# Side-chain substitutions in a minibinder against a peptidylprolyl isomerase

The site on this peptidylprolyl isomerase poses a mixed chemical problem: aromatic and aliphatic side chains lie alongside charged residues and exposed loop backbone. A binder has to cover the nonpolar surface while compensating the polar groups for the water they lose.

Target sequence: MTVTVETLQAGDGQNFPKKGDTVSMHYVGTLLNGNKFDSSRDRGQPFQTKIGVGQVIKGWDEGVPQLSLGQKAKLTCTPDYAYGSRAMGNIIPANSTLIFEVELLKIN

Starting binder, 66 residues: SRRVEELSVEEIAEVLFRKGIVFAQEFEEAAKAIEDPEAQRAYQREVVEAVRDYWRERGDGEFRLN

The binder presents loop residues V22 and F23 to the target's hydrophobic surface, which includes W60, Y83, I91 and F100. Binder helix 1 meets target R43 and F47, helix 2 meets F37 and D38, and helix 3 reaches D61, R86 and N90.

All structures here, and all gains, losses and neutral effects, are computed rather than measured. Each step is compared with the template, the best design up to that point, and substitutions are carried forward only where stated.

## Step 1: K19Q

With K19Q, predicted binding stays about where it was. Lysine and glutamine at this helix 1 position both only graze target Q55, so the charge appears to matter little. The starting design remains the template.

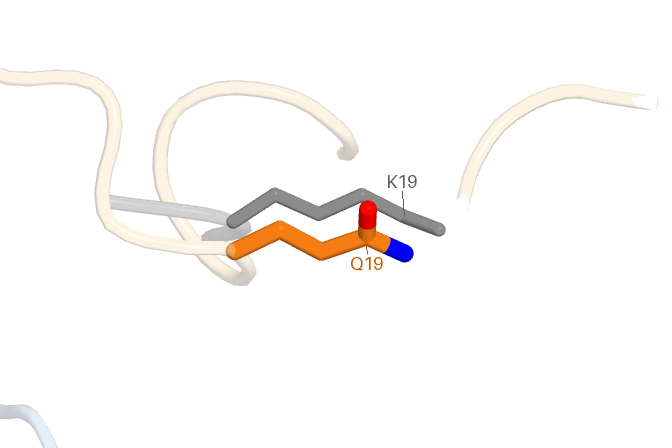
K19Q, with the old side chain in gray and the new in orange; target residues, blue in other close-ups, are too distant to be drawn. Only one of the repeated predictions is pictured each time, with dashes for its possible hydrogen bonds; the text counts only contacts that most of the models share.

## Step 2: Q25S/D53Q

Introducing Q25S/D53Q greatly decreases predicted affinity. In the template, binder Q25 in helix 2 lies at the edge of target D38, S39, D42 and R43, while binder D53 in helix 3 forms a salt bridge with target R86. The variant cannot be placed reliably. Either the shorter side chain or the lost charge could be responsible.

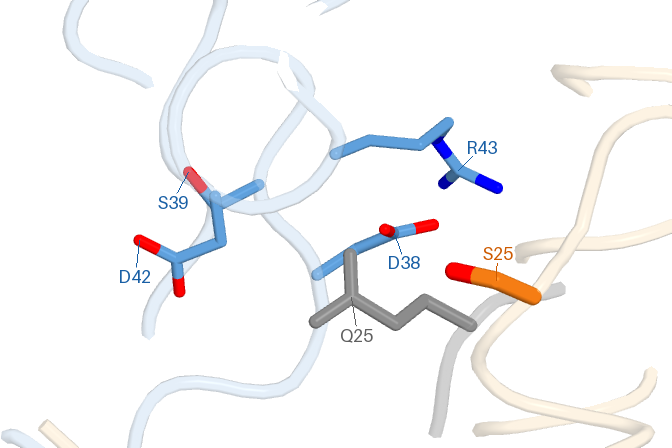
Q25S, overlaid on the template's pose, with target D38, S39, D42 and R43.

## Step 3: D60L

When the binder takes on D60L, the predicted result is an improvement in binding. This loop aspartate hardly reaches target G54, whereas leucine rests against it, plausibly because a nonpolar group is easier to bury there than a carboxylate. Binder V22 also gains contact with target Y27, and binder Y54 loses target M88. D60L is carried forward.

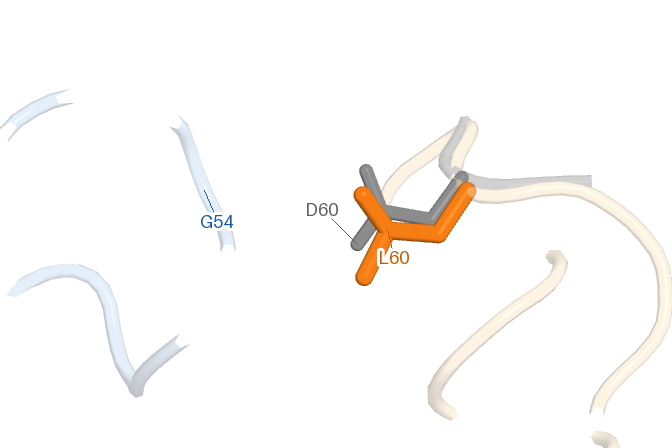
D60L beside target G54.

## Step 4: A50K

In the A50K variant, modelled recognition of the target is poorer than in the template. The helix 3 alanine fits against target R86 and M88. Lysine keeps R86 and hydrogen-bonds to the backbone of target A87, but gives up M88. Binder Y54 gains packing with R86 as binder D53 loses it, and packing with target Y27 and N90 also disappears. A long cation may be awkward beside the arginine.

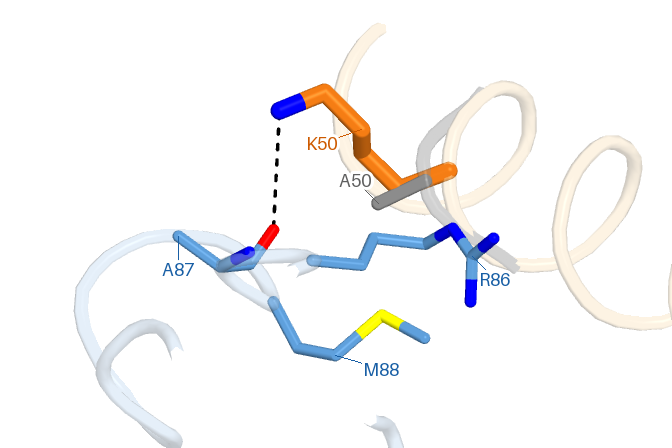
A50K with target R86, A87 and M88.

## Step 5: G20A/Q25W

Relative to the template, G20A/Q25W is predicted to weaken the association severely. Binder G20 sits in a loop skirting target F47, Q55, V56 and Y83. Binder Q25 now lies against target R43 and hydrogen-bonds through its backbone to D38. No dependable complex emerges for the variant. Both substitutions add bulk, and their effects cannot be separated.

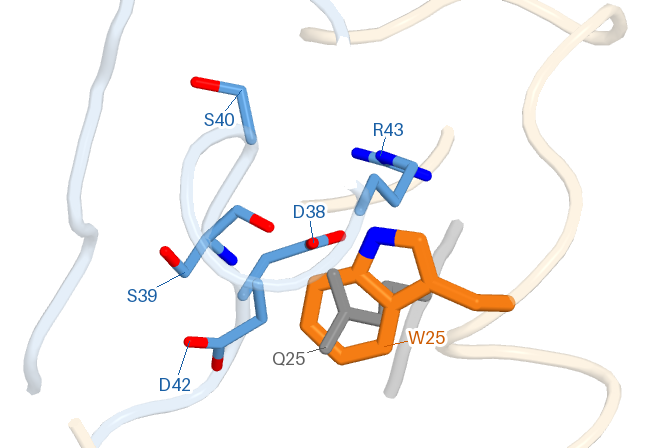
Q25W, superimposed on the template's pose, with target D38, S39, S40, D42 and R43.

## Step 6: I21L

With I21L, predicted binding drops sharply. Binder I21 makes only glancing contact with target Y83, and the variant's placement is uncertain, so contacts do not explain the loss. The β-branched isoleucine may help shape the loop that presents V22 and F23.

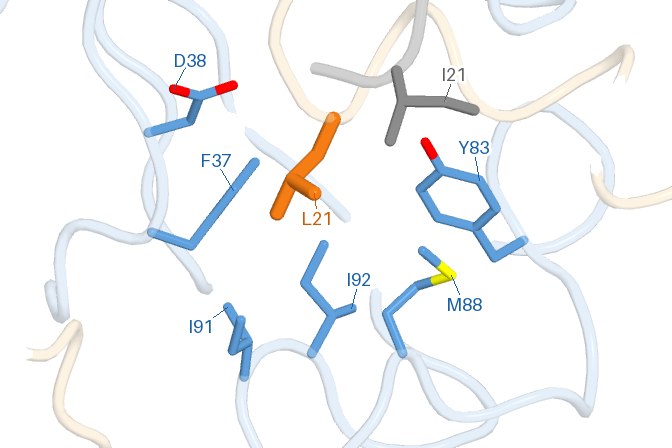
I21L with target F37, D38, Y83, M88, I91 and I92.

## Step 7: F23Y

Introducing F23Y greatly lowers computed affinity. Binder F23 nestles among target Y83, M88, I91 and I92, with its backbone hydrogen-bonded to D38. The tyrosine variant has no reliable binding geometry. Its added hydroxyl may be costly to accommodate in such nonpolar surroundings.

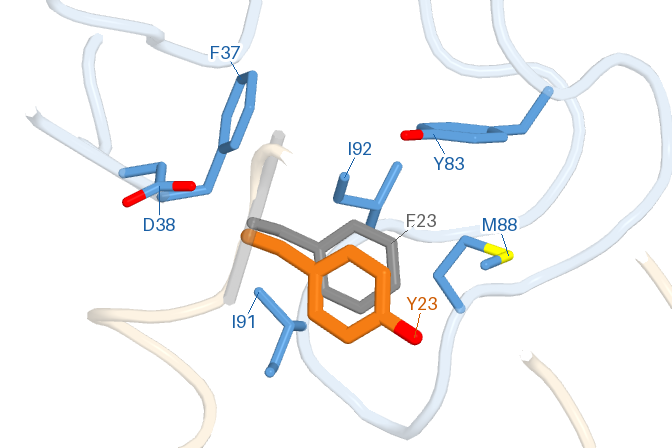
F23Y among target F37, D38, Y83, M88, I91 and I92.

## Step 8: Q25P

Were the binder to take on Q25P, the expected result would be a large loss of binding. Glutamine contacts target R43 and makes a main-chain hydrogen bond to D38. Proline has no amide hydrogen and restricts the backbone, so it could break that bond or distort helix 2, although the complex is too uncertain to show either.

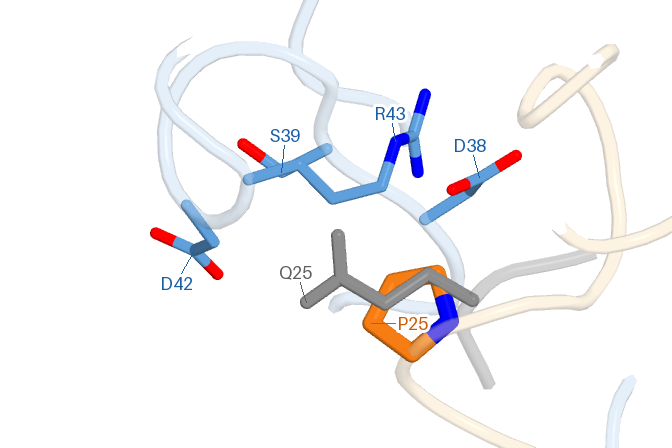
Q25P with target D38, S39, D42 and R43.

## Step 9: F23N

In the F23N variant, predicted recognition is far poorer than in the template. No trustworthy arrangement of the two chains is found. A small, polar amide presumably cannot replace the phenyl ring against target Y83, M88, I91 and I92.

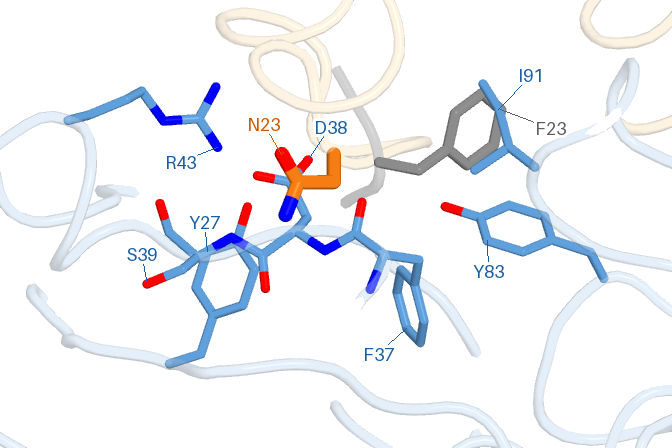
F23N, overlaid on the template's pose, with target Y27, F37, D38, S39, R43, Y83 and I91.

## Step 10: F17R

Relative to the template, F17R greatly strengthens the modelled association. Like phenylalanine, arginine at this helix 1 position lies against target R43 and F47, although it brings a like charge close to R43. The local contacts therefore do not readily explain the gain.

The benefit may arise nearby. Binder F23 gains target F37, and binder Q25 exchanges packing against target R43 for packing against D38 and a hydrogen bond to the S39 backbone. Binder V22 loses target Y27. The template now carries F17R/D60L.

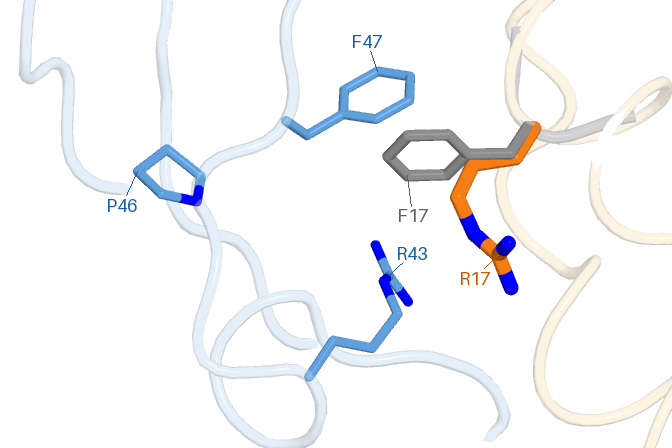
F17R with target R43, P46 and F47.

## Step 11: F23K

With F23K, computed binding falls steeply. The ring being replaced now touches target F37 as well as Y83, M88, I91 and I92. The variant cannot be positioned with confidence, and burying a charge in this hydrophobic cluster is probably unfavorable.

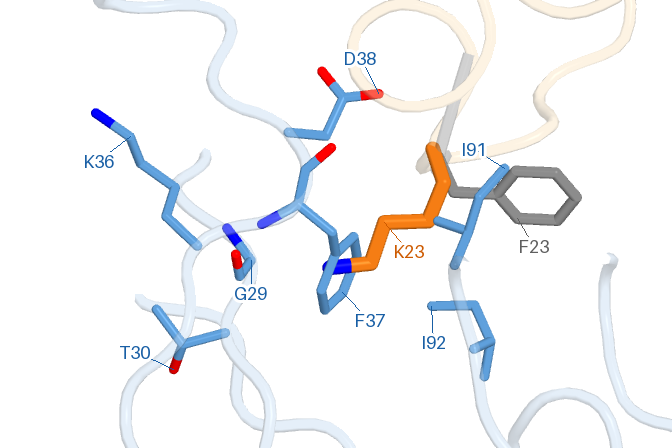
F23K, superimposed on the template's pose, with target G29, T30, K36, F37, D38, I91 and I92.

## Step 12: R58G

Introducing R58G decreases predicted affinity. From helix 3, binder R58 forms a salt bridge with target D61, hydrogen-bonds to the backbone of target V56 and lies along target K58. Glycine keeps no persistent contact, which suggests that these interactions help secure this end of the helix.

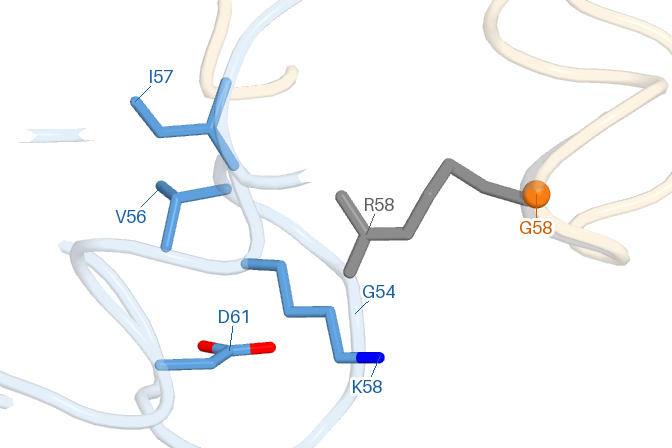
R58G with target G54, V56, I57, K58 and D61.

## Step 13: Q25A

Were the binder to adopt Q25A, a large loss of binding would be expected. In the current template, the glutamine hydrogen-bonds to target D42, R43 and the S39 backbone, besides engaging D38. Alanine merely rests against R43. Binder R17 also loses its packing with target R43, and binder F23 and E26 each lose an interaction with target F37. The glutamine's polar network thus seems to support its neighbors.

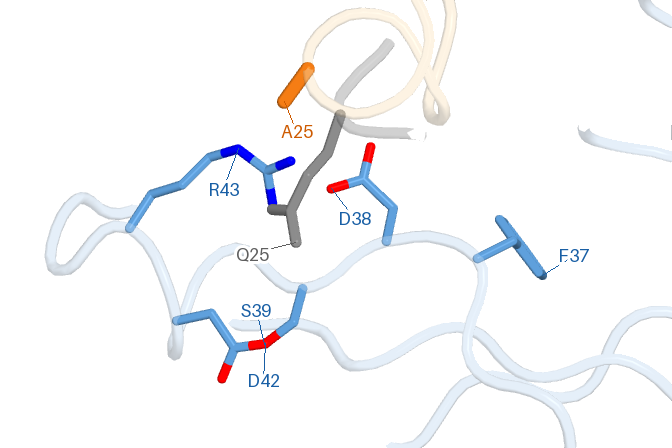
Q25A with target F37, D38, S39, D42 and R43.

## Step 14: E26D

In the E26D variant, modelled recognition is much poorer than in the template. Both acids at this helix 2 position contact target F37 and I91 and share a backbone-to-backbone hydrogen bond with F37. Only the packing of binder Y43 against target N90 is lost, so the contacts leave the large cost of one methylene mostly unexplained.

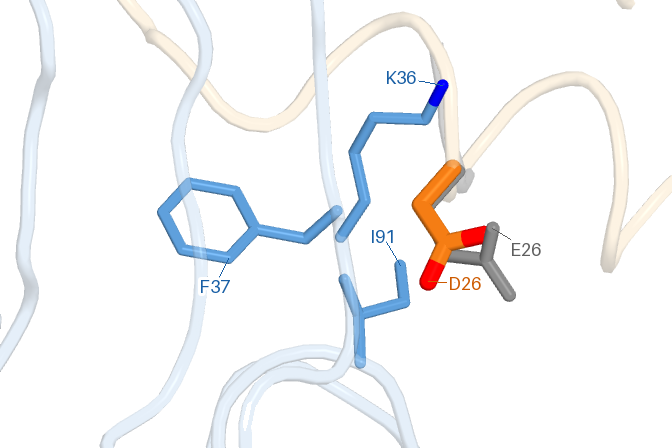
E26D with target K36, F37 and I91.

## Step 15: G20W

Relative to the template, G20W greatly weakens the predicted association. Where glycine only skims the surface, tryptophan presses against target F47, T49, Q55 and V56 and hydrogen-bonds to the Q48 backbone. Binder R58 gains a bond to the backbone of target G54, but binder R17 and V22 both lose target F47. The indole appears to displace more useful contacts and may also strain the loop.

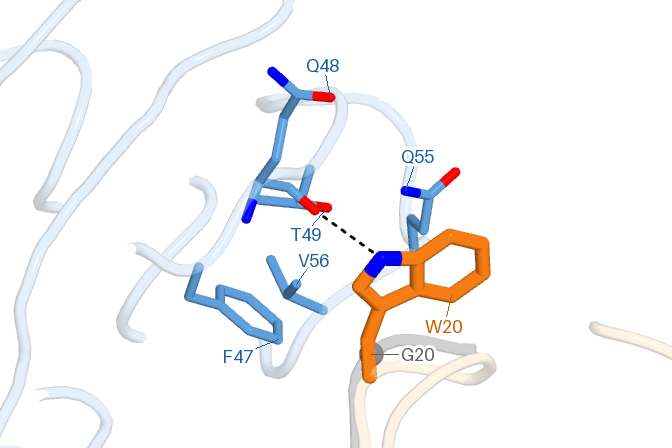
G20W with target F47, Q48, T49, Q55 and V56.

## Step 16: R58Y

With R58Y, predicted binding goes down. Tyrosine sustains none of the arginine's contacts with target V56, K58 and D61, and binder V22 loses target F47. Taken with R58G, this suggests that the position needs charge and hydrogen-bonding reach more than bulk.

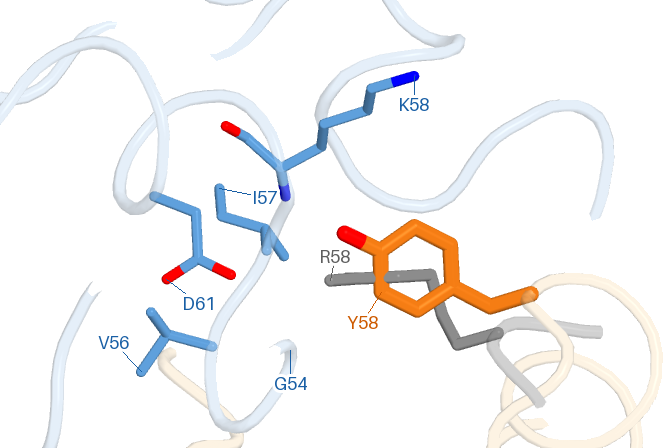
R58Y with target G54, V56, I57, K58 and D61.

## Step 17: F23Y

Introducing F23Y, this time into the template carrying R17, again greatly reduces computed affinity. Here tyrosine retains the ring's contacts with target F37, Y83, M88, I91 and I92 and the backbone bond to D38. However, binder R17 and V22 lose packing with target F47, as does binder Y43 with target N90. Making room for the hydroxyl may shift the wider interface.

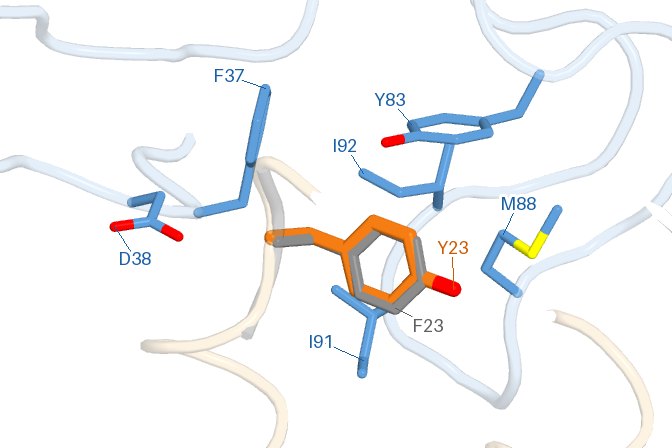
F23Y with target F37, D38, Y83, M88, I91 and I92.

## Step 18: V22L/E46D

When the binder takes on V22L/E46D, the predicted result is improved binding. Leucine keeps valine's contacts with target F47, W60 and F100 and its backbone bond to Y83, while exchanging packing against Y83 for I57. In helix 3, binder E46 only brushes target G89, and D46 is similarly peripheral to R86 and G89. Binder F23 loses target F37.

The larger leucine may fill the hydrophobic pocket better, but neither substitution is tested alone, so the gain belongs to the pair. Both enter the template.

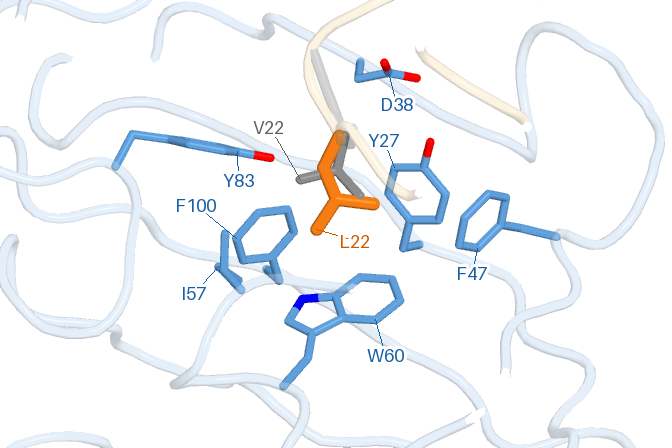
V22L with target Y27, D38, F47, I57, W60, Y83 and F100.

## Step 19: E26T/V47E

In the E26T/V47E variant, predicted recognition is far poorer than in the template. Threonine keeps target I91 and hydrogen-bonds to D38 and the F37 backbone, but lacks glutamate's packing and main-chain pairing with F37. In helix 3, V47E removes a marginal contact with target G89.

Binder L22 gains a backbone bond to target Y27, while binder F23 loses its bond to target D38, and binder Q25 loses its D38 packing and S39 bond. Threonine may compete for D38, although V47E could also account for the loss.

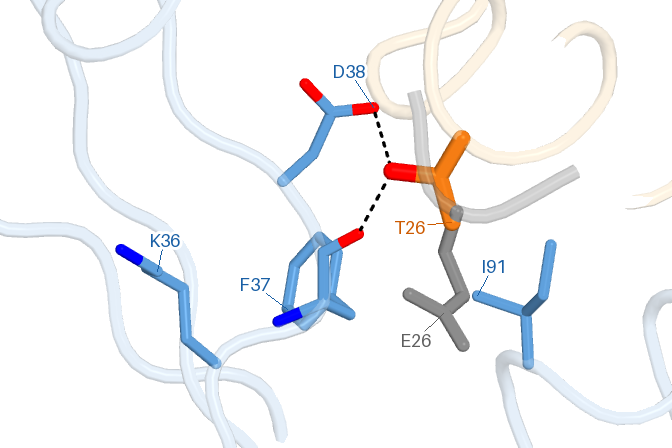
E26T with target K36, F37, D38 and I91.

## The resulting design and what the target favors

The best design is F17R/V22L/E46D/D60L. It has a confidently modelled interface and is predicted to bind far better than the start.

Final sequence: SRRVEELSVEEIAEVLRRKGILFAQEFEEAAKAIEDPEAQRAYQRDVVEAVRDYWRERGLGEFRLN

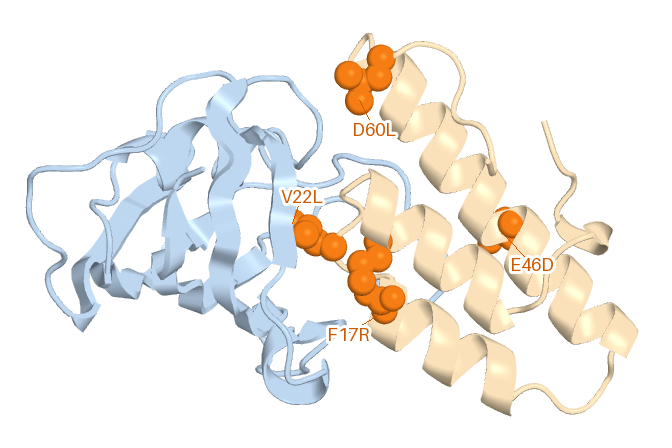
The final complex, with the target in pale blue, the binder in pale orange and side chains that differ from the start as orange spheres.

The predictions favor a hydrophobic binder loop at the center of the interface. Position 22 suits an aliphatic side chain against target F47, W60 and F100, with leucine preferred when accompanied by binder D46. Position 23 favors phenylalanine against target Y83, M88, I91 and I92, over tyrosine, asparagine or lysine. Binder G20 and I21 are best retained despite their sparse contacts.

Around this core, the models favor specific polar residues: glutamine at 25 for target D38, S39, D42 and R43, glutamate at 26 beside target F37 and I91, and arginine at 58 for target D61 and the V56 backbone. They also prefer arginine at 17 against target R43 and F47, a small alanine at 50 beside target R86 and M88, and leucine at 60 against target G54. Binder D53 keeps its salt bridge to target R86, though its contribution is not isolated.

The changes to avoid, on these predictions, are added polarity at 23, added bulk at 20 or 50, proline at 25, and shortening of the side chains at 25, 26 or 58. New contacts are a poor guide when they come at the expense of existing ones.